Designing a minibinder against a CYTH domain-containing protein

The target is a CYTH domain-containing protein from a marine metagenome.

Target sequence: MPLEIERKFLVTSYTYRDNAQSSQIMQVYLSVRDKMAIRVRIDGMQASLAIKSKLSERVNREYEYSIPLDEARSLMNLDNQLPFISKTRYMVENEGHTWEVDEFHADNVGLIIAEIELDDENETFKIPPWLGEEVTSDYRYLNSNLAVIPYTKWKNII

Starting binder sequence: DEEEEIRELEEYIDRRFEYLEKRPKDPDERSLISTASFLYERFQRAGLTRTQVRVIENLIKEIEERIR

In silico complex, binder last:
Amino acid sequence: MPLEIERKFLVTSYTYRDNAQSSQIMQVYLSVRDKMAIRVRIDGMQASLAIKSKLSERVNREYEYSIPLDEARSLMNLDNQLPFISKTRYMVENEGHTWEVDEFHADNVGLIIAEIELDDENETFKIPPWLGEEVTSDYRYLNSNLAVIPYTKWKNII
Amino acid sequence: DEEEEIRELEEYIDRRFEYLEKRPKDPDERSLISTASFLYERFQRAGLTRTQVRVIENLIKEIEERIR
């Protein structure tokens, strides 16, 4: 079953970095239409292609495939104005759960989002000291939306 | 050879899309099929590879299992 259950939060401090490994992610969206996103991602020397859609606030349907790095680059170069995300991802352990804390760059600079993937929609977890407001249901924080309407363009609009 | 294999798989994929086109579809199924078709076109423009053919084949199988 290609389901992904996740919740998203803002963060209140940088203490998540203290013992975390990080990686550099560049990803491009081939399409962001009809509540479906097609994404090509390069993470270090590994590349993937994903098709993702939201089924509910916390649940996504995701098909993800490893692809050769050169094929990812070719797909990214099909169009020179494709929406993109550049971010540094920290893998953070907290009391039995692994968090992905993304520090966004480029037009999304200043944004940090913590994500946790769960086995069950009602799974509980310990609150890390750096965890802030939950934004799971706020579509503006979707990576596919941030690639098209960057954080710096809307962060001060009420 | 590899080029012949890709052509044969491409013909298989074309037939599966034709089959899906003829089936009754709800909006989510139409969106998945449209997405798969869009991706296939992009792969063909980039120079279709064996990996990309397998991605499309897998997507088609997932769609078929959903509508079955």

All structures and binding changes described here are computer predictions, not measurements.

1. What does F38S, in the binder's second helix, do to the starting design? Result: Predicted binding is reduced. F38 rests against the target's strand residues L30, S31 and I38, whereas serine makes no lasting contact. Binder R42 picks up contacts with target L30, including a backbone hydrogen bond, but these apparently cannot compensate for a side chain too short to reach the target. The starting design remains the parent, meaning the best design so far, on which each mutant is built.

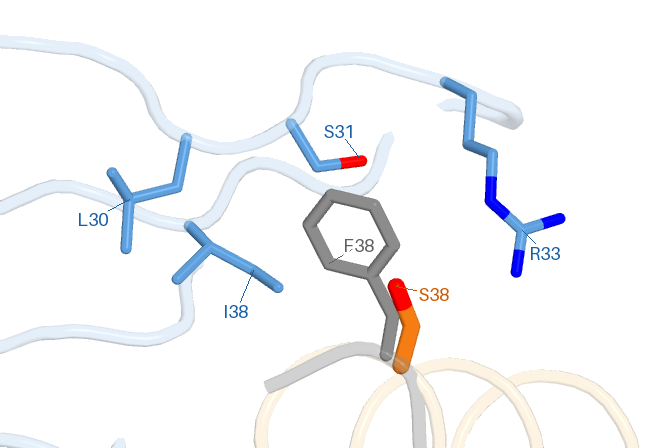
F38S beside target L30, S31, R33 and I38, with the old side chain in gray, the new one in orange and target residues in blue. Dashes in these pictures mark polar contacts in a single prediction; the text follows the consensus of the predictions, so the two can differ.

2. How does the parent respond to S34T and A46M in helix 2, together with E62N in helix 3? Result: Predicted binding is greatly reduced. T34 only grazes target R33, and N62 keeps the contact with target Y63 while giving up a negative charge. Where A46 touches only target L78, methionine spreads across S74, L75 and L78 of the target's helix. The added contacts do not explain the loss, and the mutant is dropped.

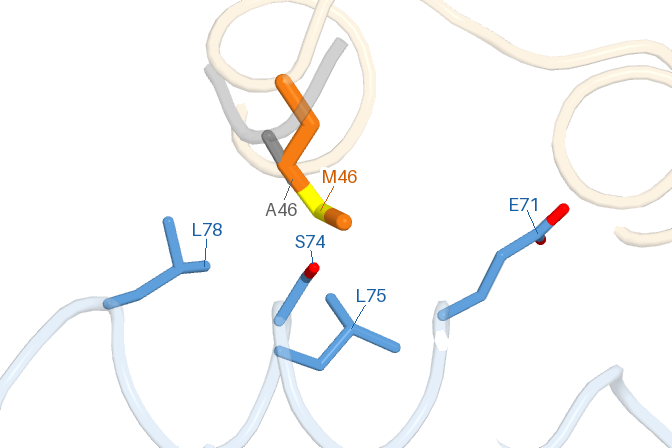
A46M with target E71, S74, L75 and L78.

3. What follows from combining L32I, F43M, V55A and E62R? Result: The set is predicted to impair binding severely, and is discarded. In the parent, L32 meets target M36, F43 meets target L49 and L75, and V55 and E62 lie against target Y65 and Y63 respectively. The mutant cannot be placed reliably on the target, so its contacts are unknown. Reshaping three hydrophobic contacts while reversing a charge may be too much at once.

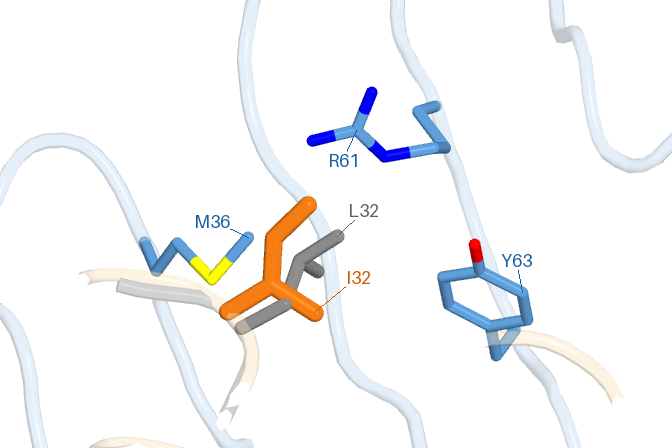
L32I, laid onto the parent's pose, with target M36, R61 and Y63.

4. Does R42I, in helix 2, make a difference? Result: Predicted binding is essentially unchanged. Arginine leans on target L78, and isoleucine leans on target L30 instead. One leucine contact replaces another, which suggests an even trade and little need for the positive charge. The parent stays as it is.

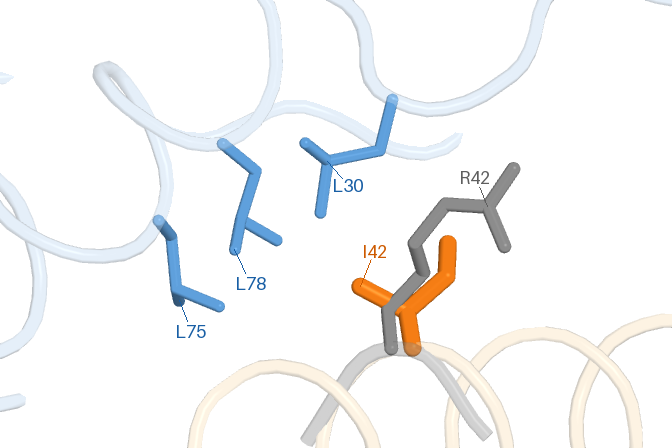
R42I with target L30, L75 and L78.

5. What is the effect of R66D, near the end of helix 3? Result: Predicted binding is improved. R66 holds a positive charge close to the target's R61, also positive. Aspartate removes that pairing and sits against target M1 and Y63, hydrogen bonding to the backbone of the first and to the second. Binder L32 also reaches target Y63 and binder E62 bonds to target Y65, while contacts from binder R42 and N58 fade. Relief of repulsion and the new bonds probably account for the gain. This mutant becomes the parent.

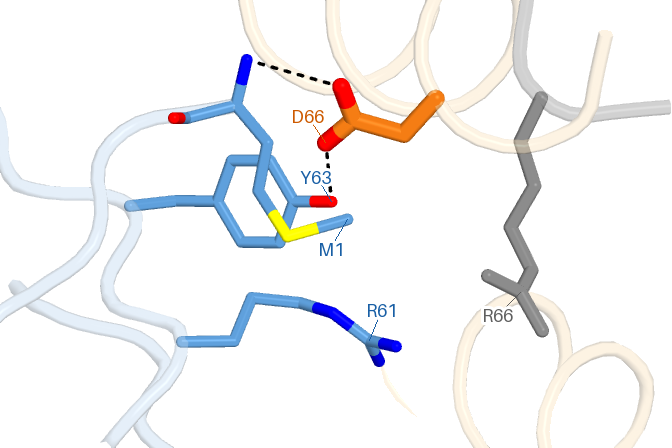
R66D with target M1, R61 and Y63.

6. What happens when E62D shortens an acidic side chain in helix 3? Result: Predicted binding stays about level. Like glutamate, aspartate touches target Y63 and hydrogen bonds to target Y65. Binder N58 and I63 gain contacts with these tyrosines, while binder D66 loses its bond to the backbone of target M1. Either acid appears to serve, and the parent is retained.

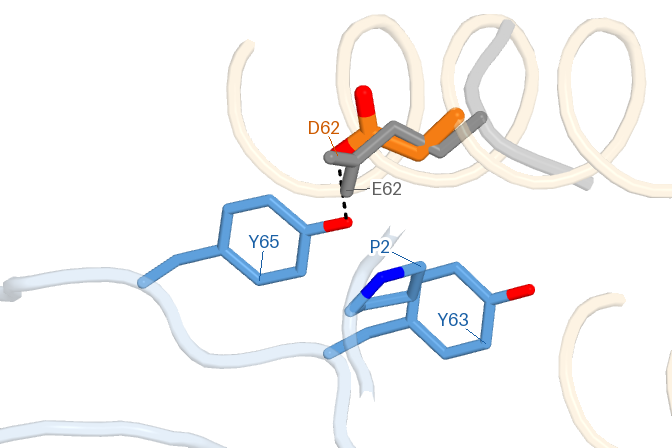
E62D with target P2, Y63 and Y65.

7. How does a mutant carrying L32W, R42V and T51W fare? Result: Predicted binding falls sharply. W32 adds target I51, S53 and R61 to leucine's partners, M36 and Y63. W51 adds target E71 to threonine's partners, I67 and P68, and V42, like arginine, only brushes target L78. However, binder T35 loses target I51 and binder D66 no longer rests on target Y63. The bulky rings may displace their neighbors, though no substitution is isolated. None is kept.

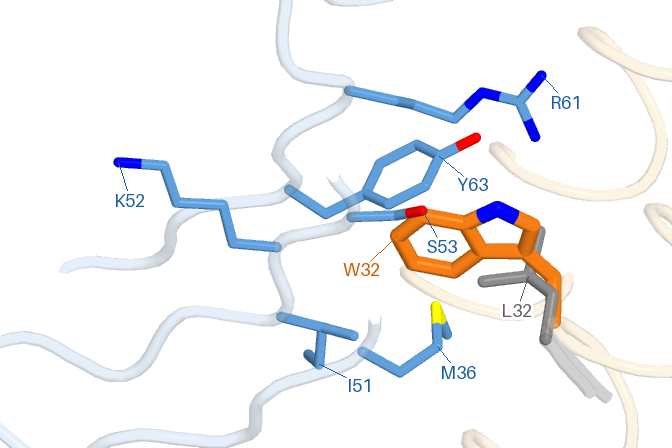
L32W with target M36, I51, K52, S53, R61 and Y63.

8. Does D14E, in helix 1, matter? Result: Predicted binding is effectively unchanged. Neither side chain makes a persistent contact with the target, and the charge is the same, so the interface presumably has little to respond to. The parent keeps D14.

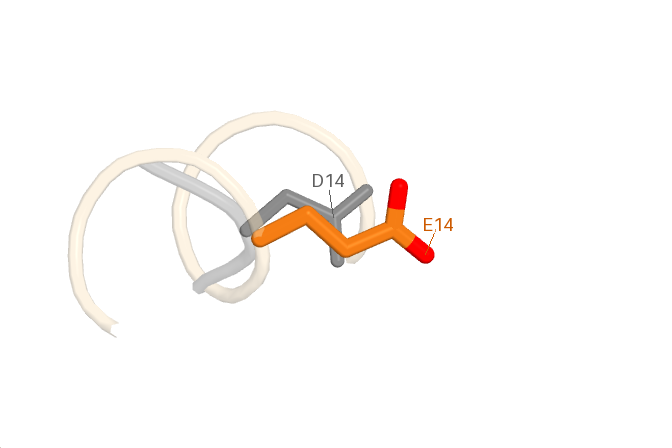
D14E, with no target residue near enough to be drawn.

9. What does L32M do on its own? Result: It is predicted to impair binding. Methionine keeps target M36 but exchanges Y63 for R61. Binder R42 regains target L78, yet binder T35, L59 and D66 lose close contacts with target I51, Y65 and Y63 respectively. Leucine's compact, branched shape may seat this part of the binder better than a longer, flexible chain, and L32 stays.

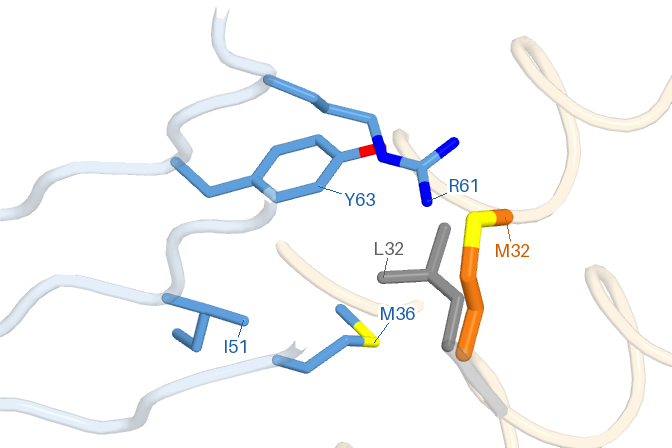
L32M with target M36, I51, R61 and Y63.

10. What comes of D28Y and R42I in helix 2, with N58K and E62D in helix 3? Result: Predicted binding is improved. D28 forms a salt bridge with target R61, whereas tyrosine lies against target M36, L55 and R61 and hydrogen bonds to S53. K58 rests on target Y65, which asparagine only skims. I42 meets target L30, and D62 preserves glutamate's contacts. Elsewhere, binder I63 gains target Y63 and binder F38 loses target I38. Since R42I and E62D are each neutral alone, Y28 or K58 is the likelier source of the gain, though neither is tested separately. All four pass into the new parent.

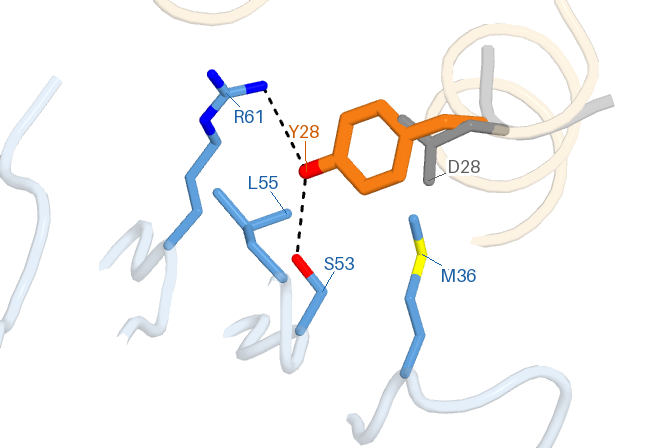
D28Y with target M36, S53, L55 and R61.

11. How do S31V, F43L and I56M act together? Result: They are predicted to improve binding. V31 settles against target D34 and M36, which serine scarcely reaches. L43 keeps target L75 but gives up phenylalanine's contact with L49, and binder position 56 stays off the interface. Binder L39 gains contact with target I51, and binder Q52 hydrogen bonds to target E71. A closer fit along helix 2 is a plausible cause, but the credit belongs to the set, which is carried forward as the parent.

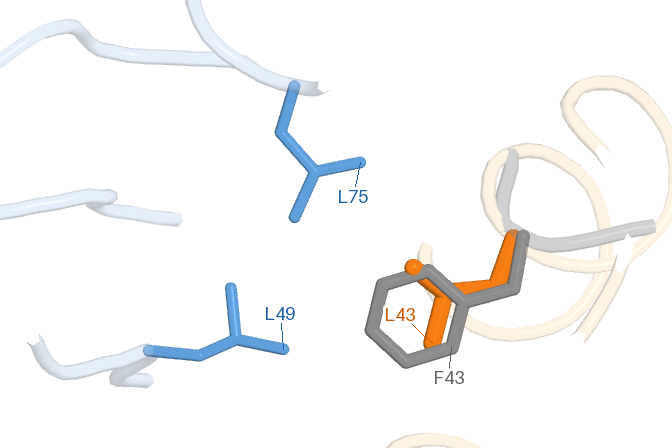
F43L with target L49 and L75.

12. What is the outcome of F38M in helix 2, with L59Q and I63V in helix 3? Result: Predicted binding is greatly reduced. In the parent, F38 touches target S31, I63 touches target Y63, and L59 nestles among target I51, Y63 and Y65. No dependable bound arrangement emerges for the mutant. Putting polar glutamine into that hydrophobic cluster is a reasonable suspect, but the other substitutions may contribute. The parent stands.

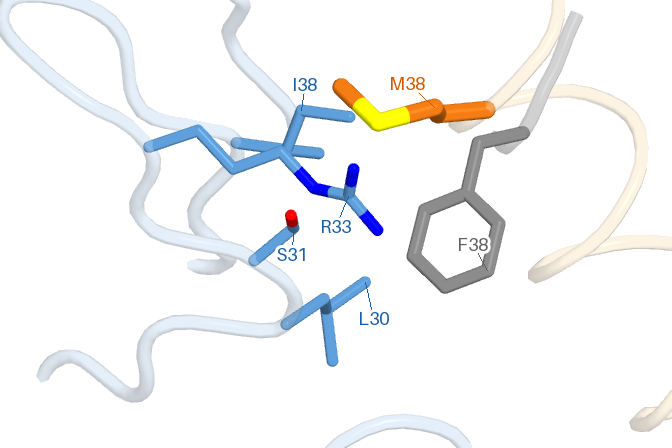
F38M with target L30, S31, R33 and I38.

13. What if F38Y, T51L and L59F are introduced together? Result: Predicted binding is reduced. Y38 and F59 keep the partners of the residues they replace, while L51 holds target I67 and trades P68 for E71. Binder L48 gains target L75, but binder T49 loses its hydrogen bond and contact with target E71, and binder T35 loses target I51. The larger side chains may crowd these threonines out. The set is not adopted.

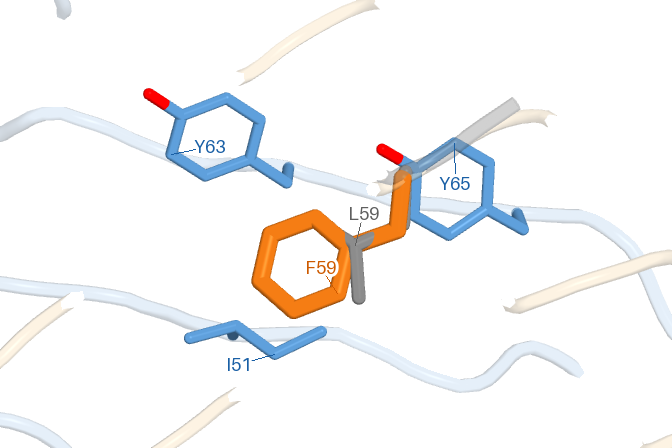
L59F with target I51, Y63 and Y65.

14. How do L43S, A46Y and D62I affect the parent? Result: The combination is predicted to impair binding heavily, and is left behind. L43 and A46 cover target L75 and L78, while D62 touches target M1 and Y63 and hydrogen bonds to Y65. The mutant's position on the target is too uncertain to read contacts from. Serine offers little hydrophobic surface, tyrosine needs far more room than alanine, and isoleucine's side chain cannot hydrogen bond, so any of them could be responsible.

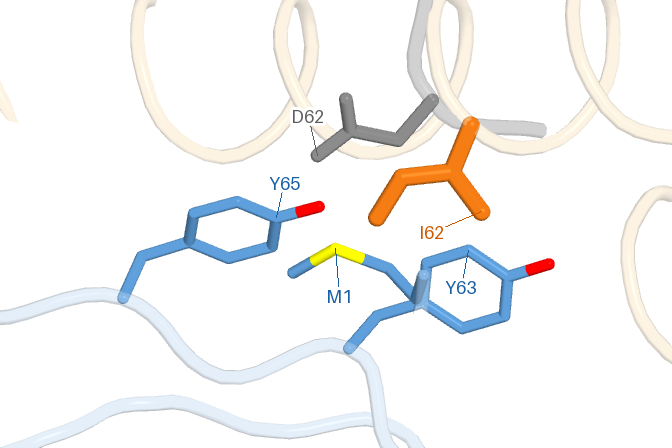
D62I, laid onto the parent's pose, with target M1, Y63 and Y65.

15. What do I42W, Q52I and D62Y do as a group? Result: Predicted binding drops steeply. W42 extends beyond target L30 to L78, D79 and L82, and binder F38 regains target I38. But I52 cannot make glutamine's hydrogen bond to target E71, and Y62 touches target Y63 and Y65 without aspartate's bond to the latter. Binder D66 also loses its bond to the backbone of target M1. The lost polar interactions may outweigh the added surface, and the parent is unchanged.

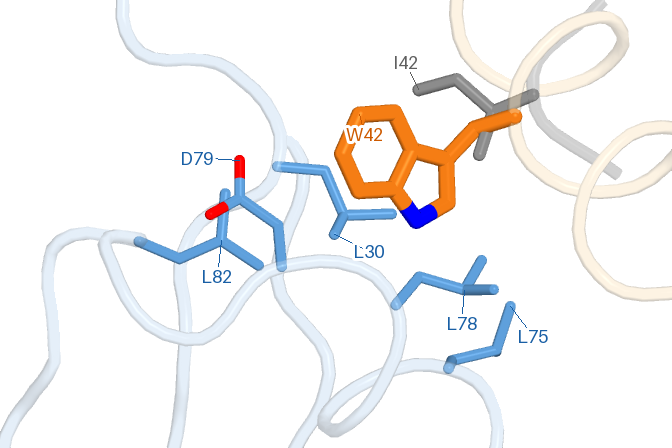
I42W with target L30, L75, L78, D79 and L82.

16. What happens with L32M and T35S in helix 2, plus L59V in helix 3? Result: Predicted binding is strongly reduced. M32 loses target M36, S35 loses target I38 and I51, and V59 loses target I51 and Y63. Binder S34 gains a hydrogen bond to target R33, while binder D66 loses one to target M1. L32M is already unfavorable alone in an earlier parent, and the two smaller side chains probably add to the damage by uncovering the target's hydrophobic strands. The mutant is dropped.

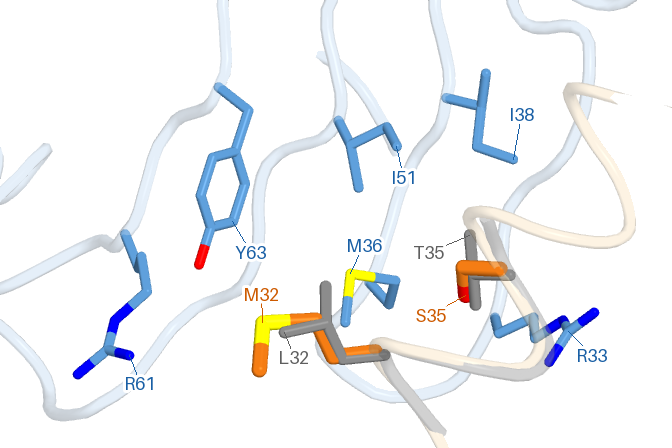
T35S and L32M with target R33, M36, I38, I51, R61 and Y63.

17. Where do V31A, F38E and D66L leave the design? Result: Predicted binding is about the same. A31 makes only glancing contacts. L66 touches target R61 but gives up aspartate's salt bridge to it and its hydrogen bonds to target M1 and Y63, and binder I63 also loses Y63. In return, E38 hydrogen bonds to target S31, forms a salt bridge with R33 and touches I38, while binder Y28 and S34 add contacts. Gains and losses appear to cancel, so the parent is kept.

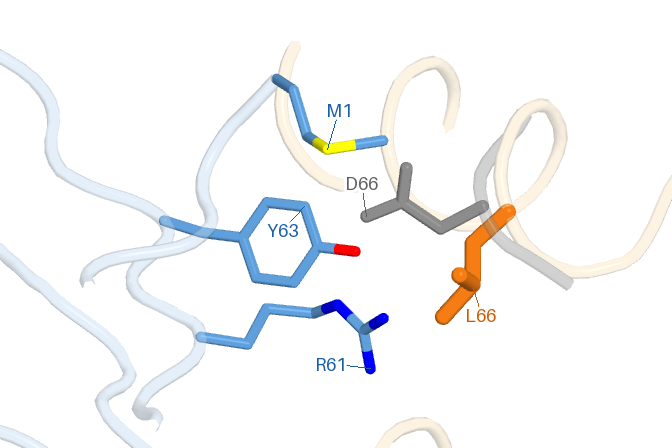
D66L with target M1, R61 and Y63.

18. What does the single substitution L32Y bring? Result: Predicted binding is reduced. Tyrosine keeps target M36 and Y63, adds I51 and R61, and hydrogen bonds to S53 and the backbone of R61. The only contact lost is between binder Y28 and target M36. The contacts alone do not explain the decline, although the ring may compete for space with Y28. Leucine is retained.

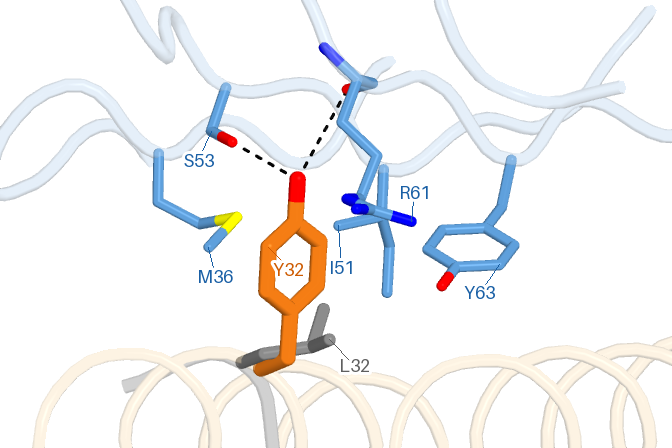
L32Y with target M36, I51, S53, R61 and Y63.

19. What is the effect of Y12F and D14E in helix 1, R45Y in helix 2 and Q52Y in helix 3? Result: Predicted binding is largely unchanged. The helix 1 positions stay clear of the target, while Y45 reaches target L78, which arginine does not hold. Y52 replaces glutamine's hydrogen bond to target E71 with one to its backbone, and lies against E71 and L75. Binder L43 also gains target L49. These additions bring no clear predicted benefit, and the parent stays.

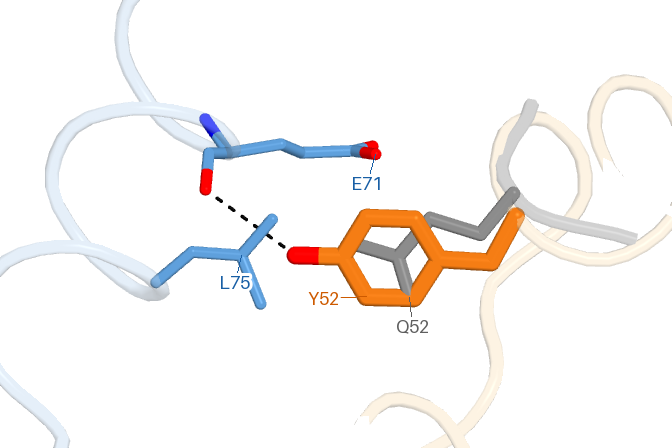
Q52Y with target E71 and L75.

The best design overall is mutant 11, which carries D28Y, S31V, R42I, F43L, I56M, N58K, E62D and R66D. Its modelled interface is confident, and its predicted binding is greatly improved over the start.

Final binder sequence: DEEEEIRELEEYIDRRFEYLEKRPKDPYERVLISTASFLYEILQRAGLTRTQVRVMEKLIKDIEEDIR

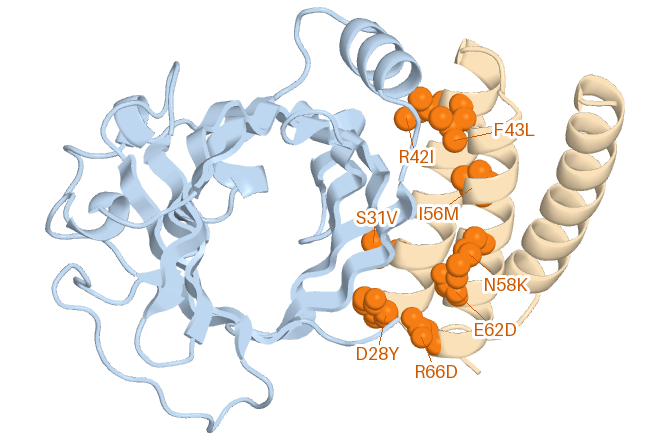
The final complex, with the target in pale blue, the binder in pale orange and the side chains that differ from the start as orange spheres.

What does this target want from a binder? The predictions favor closely fitted, mostly hydrophobic side chains from helices 2 and 3 over its strands. Binder L32, T35, L39 and L59 cover target M36, I38, L49, I51, Y63 and Y65, with binder Y28, V31 and V55 extending the patch. Leucine is preferred at position 32 over both methionine and tyrosine. Position 38 seems to need enough length to reach target S31: phenylalanine serves, and glutamate is tolerated in one combination. Binder L43 and A46 cover the target's helix at L75 and L78, while position 42 accepts arginine or isoleucine.

Around this core, the predictions favor polar partners: binder Y28 for target S53, T49 and Q52 for target E71, either acid at position 62 for target Y65, and aspartate at 66 for target M1, R61 and Y63. They disfavor arginine at 66, next to the target's R61, and serine at 38. Combinations that shrink T35 and L59, make position 59 polar, remove the acid at 62 or enlarge A46 or T51 also fare poorly, although individual blame is uncertain. Extra contacts alone are not expected to strengthen binding, especially when they come at the cost of those made by neighboring residues.